Antibody Fv design against a bacterial metal-sulfur cluster assembly factor

A phenylalanine one residue from the C-terminus was the landmark of this site on the target, a bacterial metal-sulfur cluster assembly factor. Both chains of the starting antibody Fv gathered around its ring.

Target: MLTREVVVEALEDCYDPEIPVNIVDLGLVYDVRLDGTKVEVDFTLTAPGCGMAYVIRDDIHAKLSAIEGVSDVVVNIVWEPAWTPDRMSENARKALGFG

Starting design: VH: EVHLQQSGPELVKPGASVKMSCKTSGYNIQFWTIHWMKQSHGKSLEWIGGIKIRNGETTYNQKFKVRATLTVGRSSSTAYMDLRSLTSEDSAVYYCVRSIVFIGDLFDVWGAGTTVTVSS VL: DIVLTQSPGSLTVSLGQRATISCRASESLLSYGINRLHWYQQKPGQSPKLLIYRASHLFFGIPARFNGSGSGTDFALTINPVEADDVATYFCQQDRSYPVTFGGGTKLEIK

Predicted complex (target, then binder):
């Protein structure tokens, strides 16, 4: 069954190749929308203008497309609001010794 | 535990050089930049420069670039600053400080400082 | 170089009162929607400690009586209520452009 939880679990396997924390723990995933078998994700970057945007988008798209029951995947890069370190999960902060 | 351990105080004569150390400990140190700050007694902080642990890439304040050299010993996880041609105006506390590359140059962990005294 | 001008240079307040410290930048610190201005506390004989990052975000473990505000060129650190433990010098710092620069500091004392 396709659920938000299944989608989030798949996103926890996605990384910025230069950052040792998955995109969910970094707080880069702003929204996940399900419409039947269609999945839409809004994500951002730690800094605007980074060349990694398309690498991360393509990784998200591939991983979500592999989920049983998914027929369509839309992945949007968003810039508002700007990412801040306080969006990181407790696990991410501890892994970096931040706070 | 994230920690920066700085070398002990230095008493030197004018014209001498000093090399200070900053031993890093923690997690994911390859994503750290180690910065060096000068604070003269009763004054504000001046940024000298920074060095990325991952690749040794440096950025210097032009004010200090001629006399300061930042290096890193990867096997020892230790950052160094060599400050040359010292004068009495170099008497100060020197801090090493951590930032995380993808967050920016905000300084969340500070060493205790190394006091340098330049006297004739 | 971006100059950060703090005012006042020193400030004396009574316990329980509000203290406000100003930091003005010589050019905008706003970059891609982010205010690149941070606040530090330095108690006598100690290393500085991060209080507020990106103008208004409270660093982990810092009491909620510390508050950062402002945008662009004009920023403030507010302490309310002031407690005895707050006797220190406070610095603003920018990372908008190199070289990284600090304000001249504001010394907080309690009457």
């Amino acid at each position: 069954m396709l659920t938000r939880e299944v989608v989030v679990e798949a996103l926890e396997d996605c990384y910025d190749p230069e950052i040792p924390v998955n995109i969910v723990d970094l707080g880069l995933v702003y929204d996940v929308r399900l419409d039947g078998t269609k999945v839409e994700v809004d994500f951002t970057l730690t800094a605007p203008g980074c060349g990694m945007a398309y690498v991360i988008r393509d990784d998200i798209h591939a991983k979500l497309s592999a989920i049983e029951g998914v027929s369509d995947v839309v992945v949007n890069i968003v810039w508002e609001p700007a990412w801040t370190p306080d969006r990181m999960s407790e696990n991410a902060r501890k892994a970096l010794g931040f706070g | 535990e994230v920690h920066l351990q700085q070398s002990g105080p230095e008493l030197v004569k004018p014209g001498a050089s000093v090399k200070m150390s900053c031993k890093t400990s923690g997690y994911n140190i390859q994503f750290w930049t180690i910065h060096w700050m000068k604070q003269s007694h009763g004054k504000s902080l001046e940024w000298i420069g920074g060095i990325k642990i991952r690749n040794g890439e440096t950025t210097y304040n032009q004010k200090f670039k001629v006399r300061a050299t930042l290096t890193v010993g990867r096997s020892s996880s230790t950052a160094y600053m060599d400050l040359r041609s010292l004068t009495s105006e170099d008497s100060a506390v020197y801090y090493c400080v951590r930032s995380i590359v993808f967050i920016g140059d905000l300084f969340d962990v500070w060493g205790a400082g190394t006091t340098v005294t330049v006297s004739s | 170089d971006i100059v950060l001008t703090q005012s006042p240079g020193s400030l004396t307040v009574s316990l329980g009162q509000r203290a406000t410290i100003s930091c003005r930048a010589s050019e905008s610190l706003l970059s891609y929607g982010i205010n690149r201005l941070h606040w530090y506390q330095q108690k006598p004989g100690q290393s500085p400690k991060l209080l507020i990052y990106r103008a208004s975000h409270l660093f982990f473990g810092i009491p909620a009586r510390f508050n950062g505000s402002g945008s662009g060129t004009d920023f403030a650190l507010t302490i309310n209520p002031v407690e005895a433990d707050d006797v220190a010098t406070y610095f603003c710092q920018q990372d908008r452009s190199y070289p990284v620069t600090f304000g001249g500091g504001t010394k907080l004392e309690i009457k």

That residue, target F98, met heavy-chain I100, I103, L106 and D108 and light-chain F59. Numbering is sequential along each chain and follows no antibody scheme. All structures and outcomes here were model predictions, untested by experiment. Each variant was made from, and compared with, the best design so far, called the reference.

Heavy-chain R98T/I103W came out far behind in the prediction. R98 had hydrogen-bonded to the backbone of target L96 and G97, and I103 had rested against target P85 and F98. The variant could not be placed reliably. Threonine was probably too short for those bonds, and tryptophan may have been too bulky, but their effects were not separated.

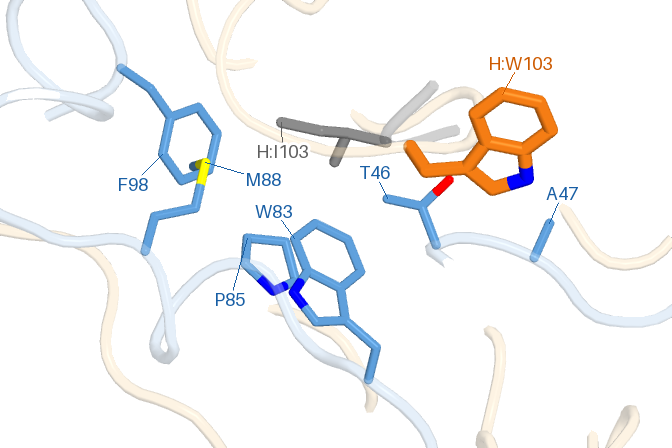
Heavy-chain I103W overlaid on the reference pose near target W83, P85 and F98, with the old side chain gray, the new one orange and the target residues blue. Here and below, any dashes link polar atoms that lie close in one sampled model; the text counts only contacts that most of the models share.

Heavy-chain F31Y/light-chain Y53F underperformed in silico. Heavy-chain Y31 kept the contacts with target E18 and P20. Light-chain F53 still met target P85 but, having no hydroxyl, gave up the hydrogen bond to the backbone of target D86. That loss was a plausible cause, though not an isolated one.

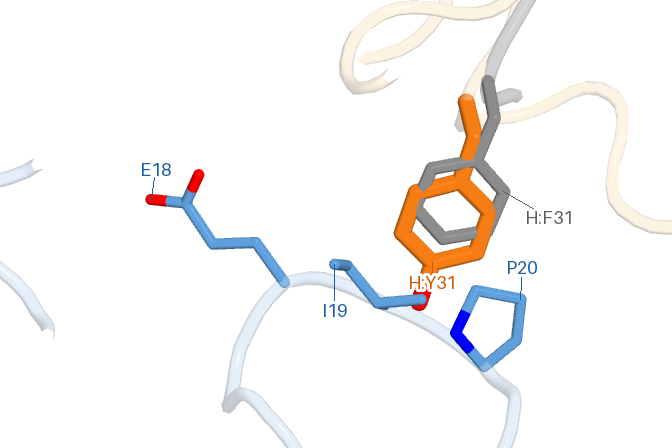
Heavy-chain F31Y beside target E18, I19 and P20.

With light-chain I34M/F60K, the design came out behind. I34 had touched target A82, and F60 had lain against target R93 and G99. The model found no convincing arrangement for the variant. Replacing a ring with a positive charge beside an arginine may have been unfavorable, although the methionine could also have contributed.

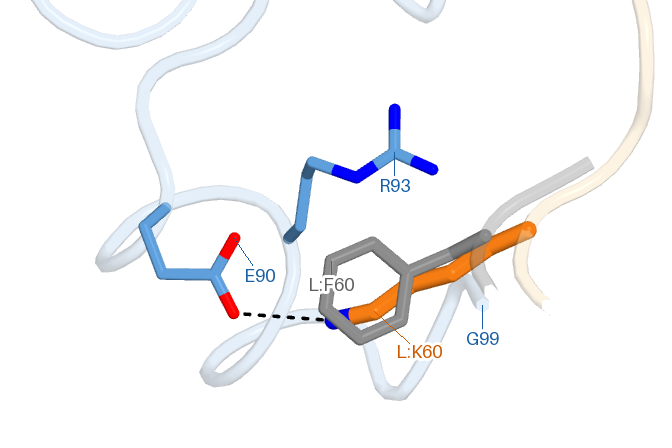
Light-chain F60K with target E90, R93 and G99.

Heavy-chain L106I/light-chain F59Y underperformed the reference. Both original residues had contacted target F98, and F59 had also reached target G99. The variant's placement was too uncertain to show whether the altered branching or the added hydroxyl was responsible.

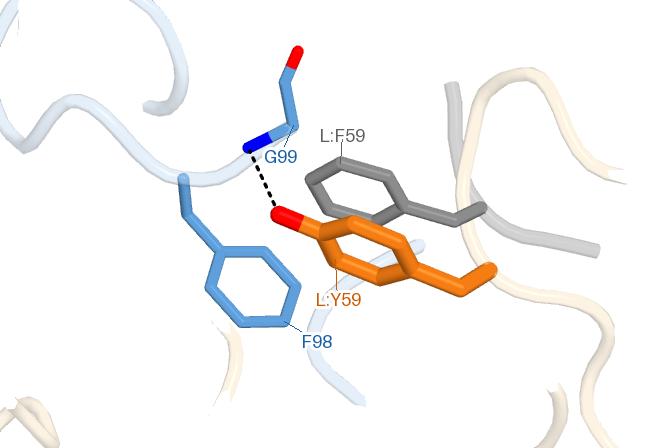
Light-chain F59Y near target F98 and G99.

Heavy-chain Y27L outperformed the starting design in silico and became the reference. Leucine, like the tyrosine before it, only grazed target K94 and A95, so the contacts did not explain the gain.

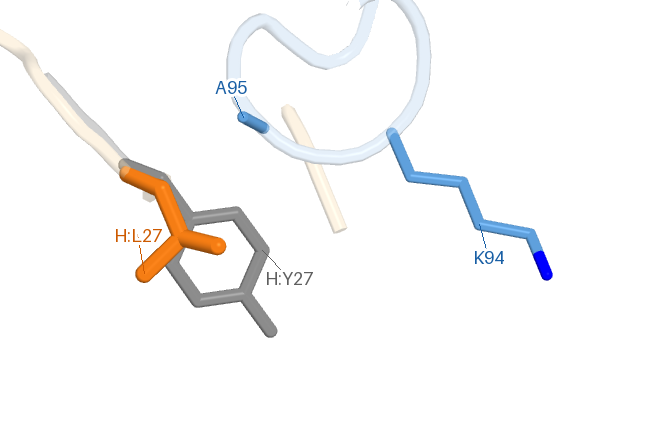
Heavy-chain Y27L next to target K94 and A95.

Light-chain H57Y fell far behind in the prediction. In the reference, the histidine sat against target T84 and hydrogen-bonded to target D86. With tyrosine, no dependable complex emerged. The longer side chain probably could not fit the same space while keeping that polar contact.

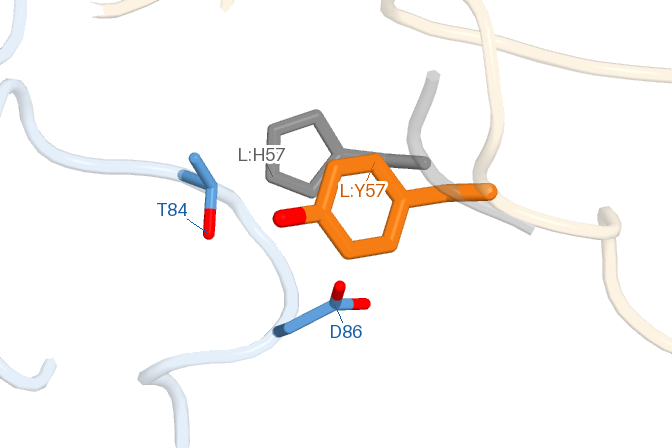
Light-chain H57Y with target T84 and D86.

Heavy-chain F102W/light-chain Y53K underperformed by a wide margin. F102 had occupied a largely hydrophobic patch formed by target I19, L26, T46, W83 and L96, while Y53 had engaged target P85 and the D86 backbone. The new contacts could not be determined. Tryptophan may have crowded the patch, and lysine offered no flat ring to lay against the proline.

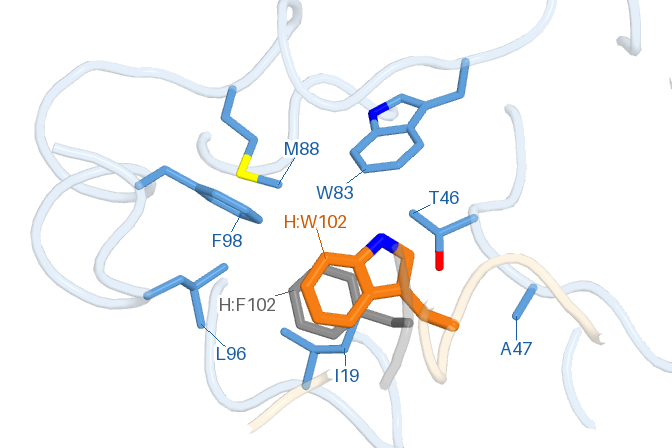
Heavy-chain F102W among target I19, T46, W83 and L96.

Heavy-chain F31L/light-chain F59Y came out ahead, and both mutations joined heavy-chain Y27L in the reference. L31 preserved the contact with target P20. Y59 stayed against target F98 and G99 and added a hydrogen bond to the G99 backbone, which a phenylalanine side chain cannot make. Elsewhere, heavy-chain R54 gained a hydrogen bond to the backbone of target E18, and heavy-chain N28 lost touch with target P20. F59Y had now appeared on both sides of the outcome, which cast suspicion on its earlier partner, heavy-chain L106I, without showing that tyrosine alone helped.

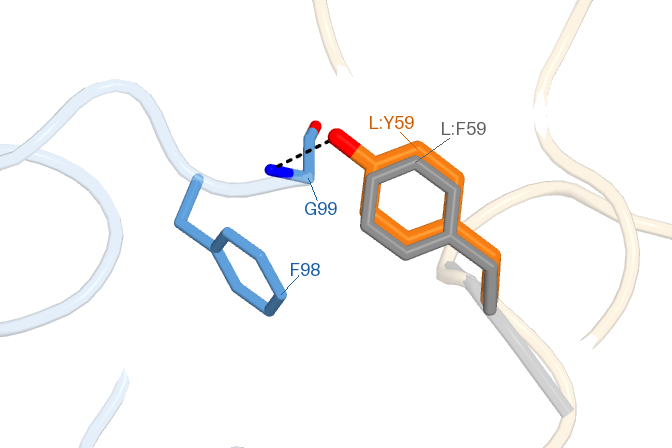
Light-chain F59Y beside target F98 and G99.

Heavy-chain L27R strongly underperformed in silico. Leucine had brushed target K94 and A95, whereas arginine brushed only A95. The Fv shifted, and the heavy chain lost the bond from R54 to target E18, along with the contacts of I103 with target W83 and D108 with target F98. Repulsion from target K94 may have let this peripheral position disturb the wider interface.

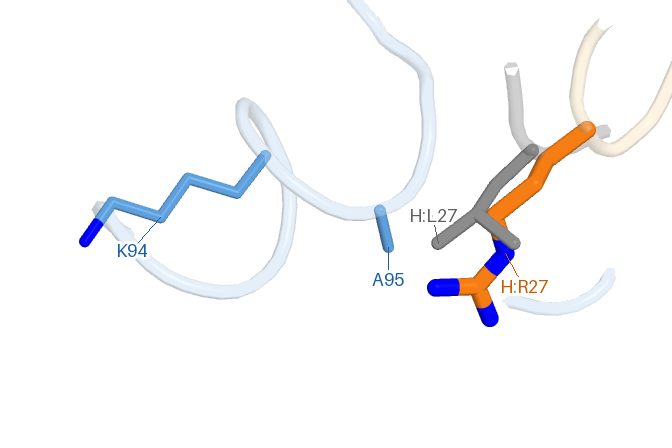
Heavy-chain L27R near target K94 and A95.

Heavy-chain D108L/light-chain H57S finished far behind the reference. L108 still met target F98, but S57 lost the contact with target T84 and the hydrogen bond to target D86, which it now only skimmed. Heavy-chain V2 also left target G97. New contacts, from heavy-chain I100 to target L96 and light-chain Y53 to target F98, did not compensate. Serine was probably too short to do the histidine's job, though removing the aspartate's charge may also have mattered.

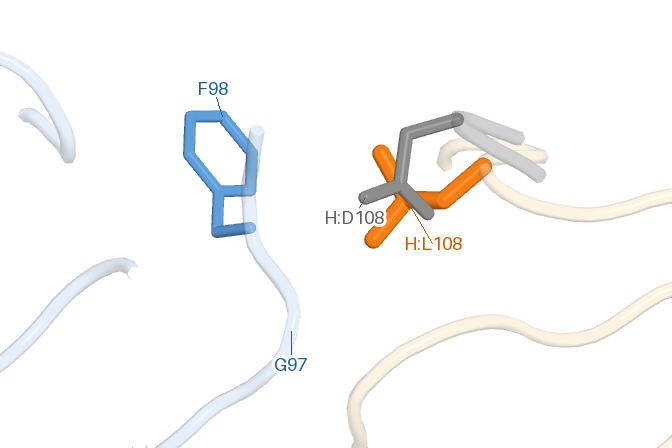
Heavy-chain D108L with target G97 and F98.

For heavy-chain L31F/F102Y, the prediction was a large step backward. L31 had touched target P20 and F102 had filled the hydrophobic patch, but the variant had no trustworthy orientation on the target. Since earlier designs had accommodated F31, the likelier problem was a tyrosine hydroxyl in mostly nonpolar surroundings.

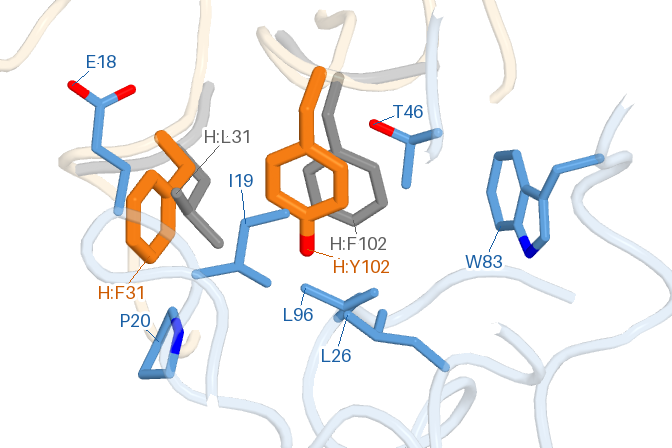
Heavy-chain L31F/F102Y overlaid on the reference pose, with target I19, P20, L26, W83 and L96.

Heavy-chain L31W/L106Q underperformed markedly. W31 reached target E18 as well as P20, but Q106 gave up target F98 and only just reached target P85. Heavy-chain F102 traded its packing against target T46 and W83 for contact with P20 and a hydrogen bond from its own backbone to T46. Heavy-chain R54 lost its bond to target E18. Either the added bulk or the polar amide could have unsettled the hydrophobic center.

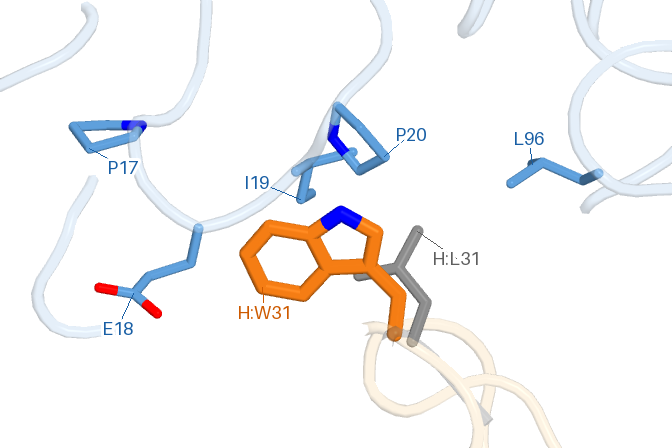
Heavy-chain L31W beside target E18, I19 and P20.

Heavy-chain F102H came out far behind in the prediction. Histidine abandoned the hydrophobic patch, touching target E18 instead and hydrogen-bonding through its backbone to target T46. Heavy-chain I100 gained target L96, but heavy-chain I103 lost target P85, L106 lost target F98 and R54 lost its bond to target E18. This single mutation suggested that a smaller, polar ring could not replace phenylalanine here.

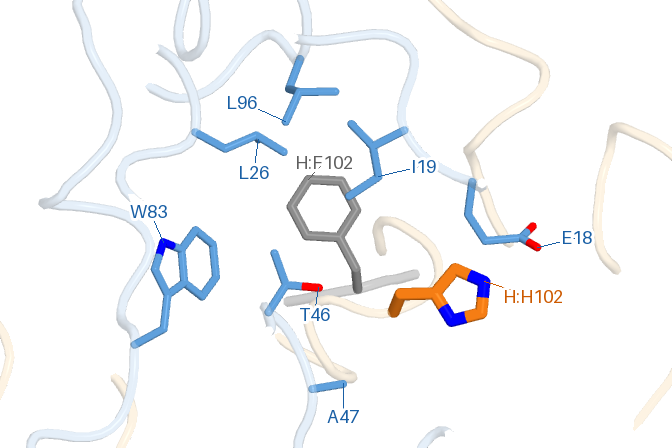
Heavy-chain F102H among target E18, I19, L26, T46, W83 and L96.

Heavy-chain I103W/light-chain Y53M greatly underperformed the reference. I103 had nestled against target W83, P85 and F98, and Y53 had supplied a bond to the target D86 backbone that methionine could not reproduce. As with the earlier I103W variant, the docking was unresolved. Crowding by tryptophan fitted both results, though each involved a second mutation.

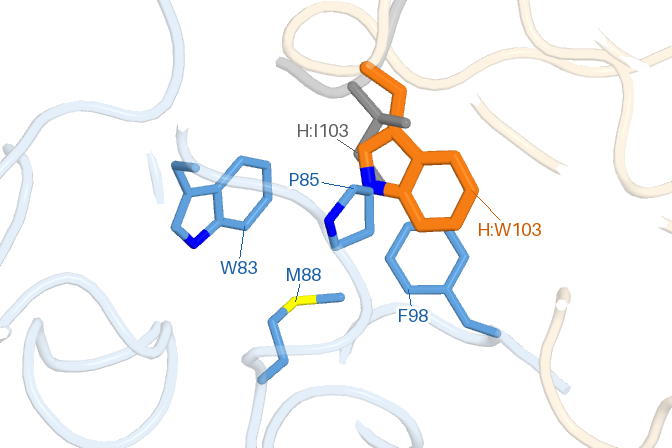
Heavy-chain I103W with target W83, P85, M88 and F98.

Heavy-chain N28I/light-chain F60W outperformed the reference in silico, and both mutations were kept. I28 exchanged a hydrogen bond to the backbone of target A95 for nonpolar contact with target P20 and A95. W60 retained target D86, R93 and F98, gained P85 and released G99, while heavy-chain L106 lost contact with target F98. Better coverage of the prolines may have helped, but neither mutation could be credited alone.

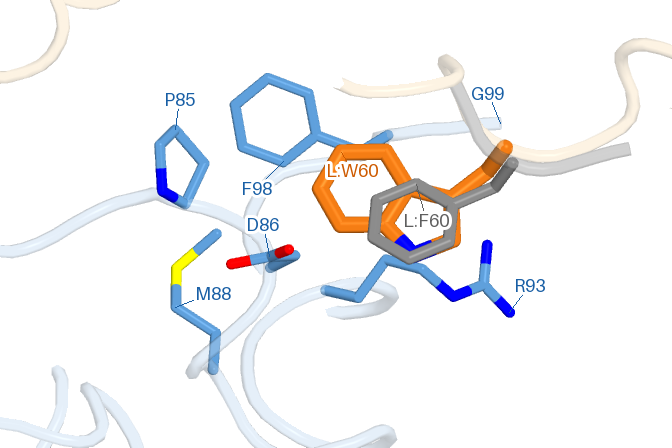
Light-chain F60W near target P85, D86, R93, F98 and G99.

This last variant was the best overall and came out far ahead of the starting design in the prediction, with moderate confidence in its modelled interface. It carried heavy-chain Y27L/N28I/F31L and light-chain F59Y/F60W.

Final design: VH: EVHLQQSGPELVKPGASVKMSCKTSGLIIQLWTIHWMKQSHGKSLEWIGGIKIRNGETTYNQKFKVRATLTVGRSSSTAYMDLRSLTSEDSAVYYCVRSIVFIGDLFDVWGAGTTVTVSS VL: DIVLTQSPGSLTVSLGQRATISCRASESLLSYGINRLHWYQQKPGQSPKLLIYRASHLYWGIPARFNGSGSGTDFALTINPVEADDVATYFCQQDRSYPVTFGGGTKLEIK

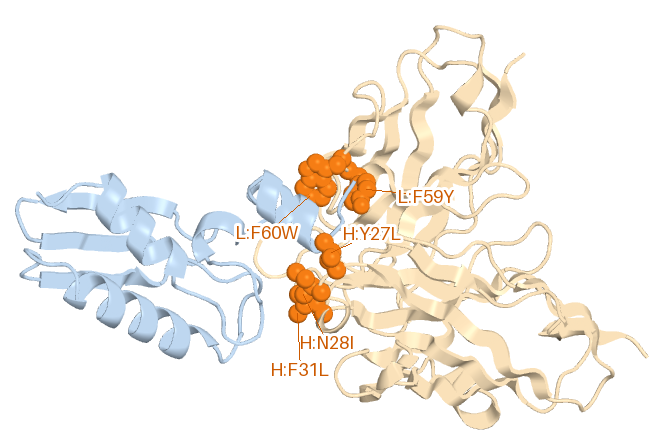
The whole final complex, with the target pale blue, the Fv pale orange and the side chains that differ from the start as orange spheres.

Overall, the predictions favored a closely fitted hydrophobic center. Heavy-chain F102 covered target I19, L26, T46, W83 and L96, while heavy-chain I100 and I103 and the light-chain aromatics Y59 and W60 surrounded target F98. Around that center, they favored side chains able to reach particular hydrogen-bond partners: heavy-chain R98 for the target L96 and G97 backbone, light-chain Y53 and H57 for target D86, and light-chain Y59 for target G99. Near target P20 and A95, the preferred designs had aliphatic residues at heavy-chain positions 27, 28 and 31.

The clearest things to avoid, each tested alone, were heavy-chain L27R, heavy-chain F102H and light-chain H57Y. Paired mutations argued less directly against larger rings at heavy-chain 102, tryptophan at heavy-chain 103, lysine at light-chain 60, and replacing heavy-chain R98, heavy-chain L106 or light-chain Y53.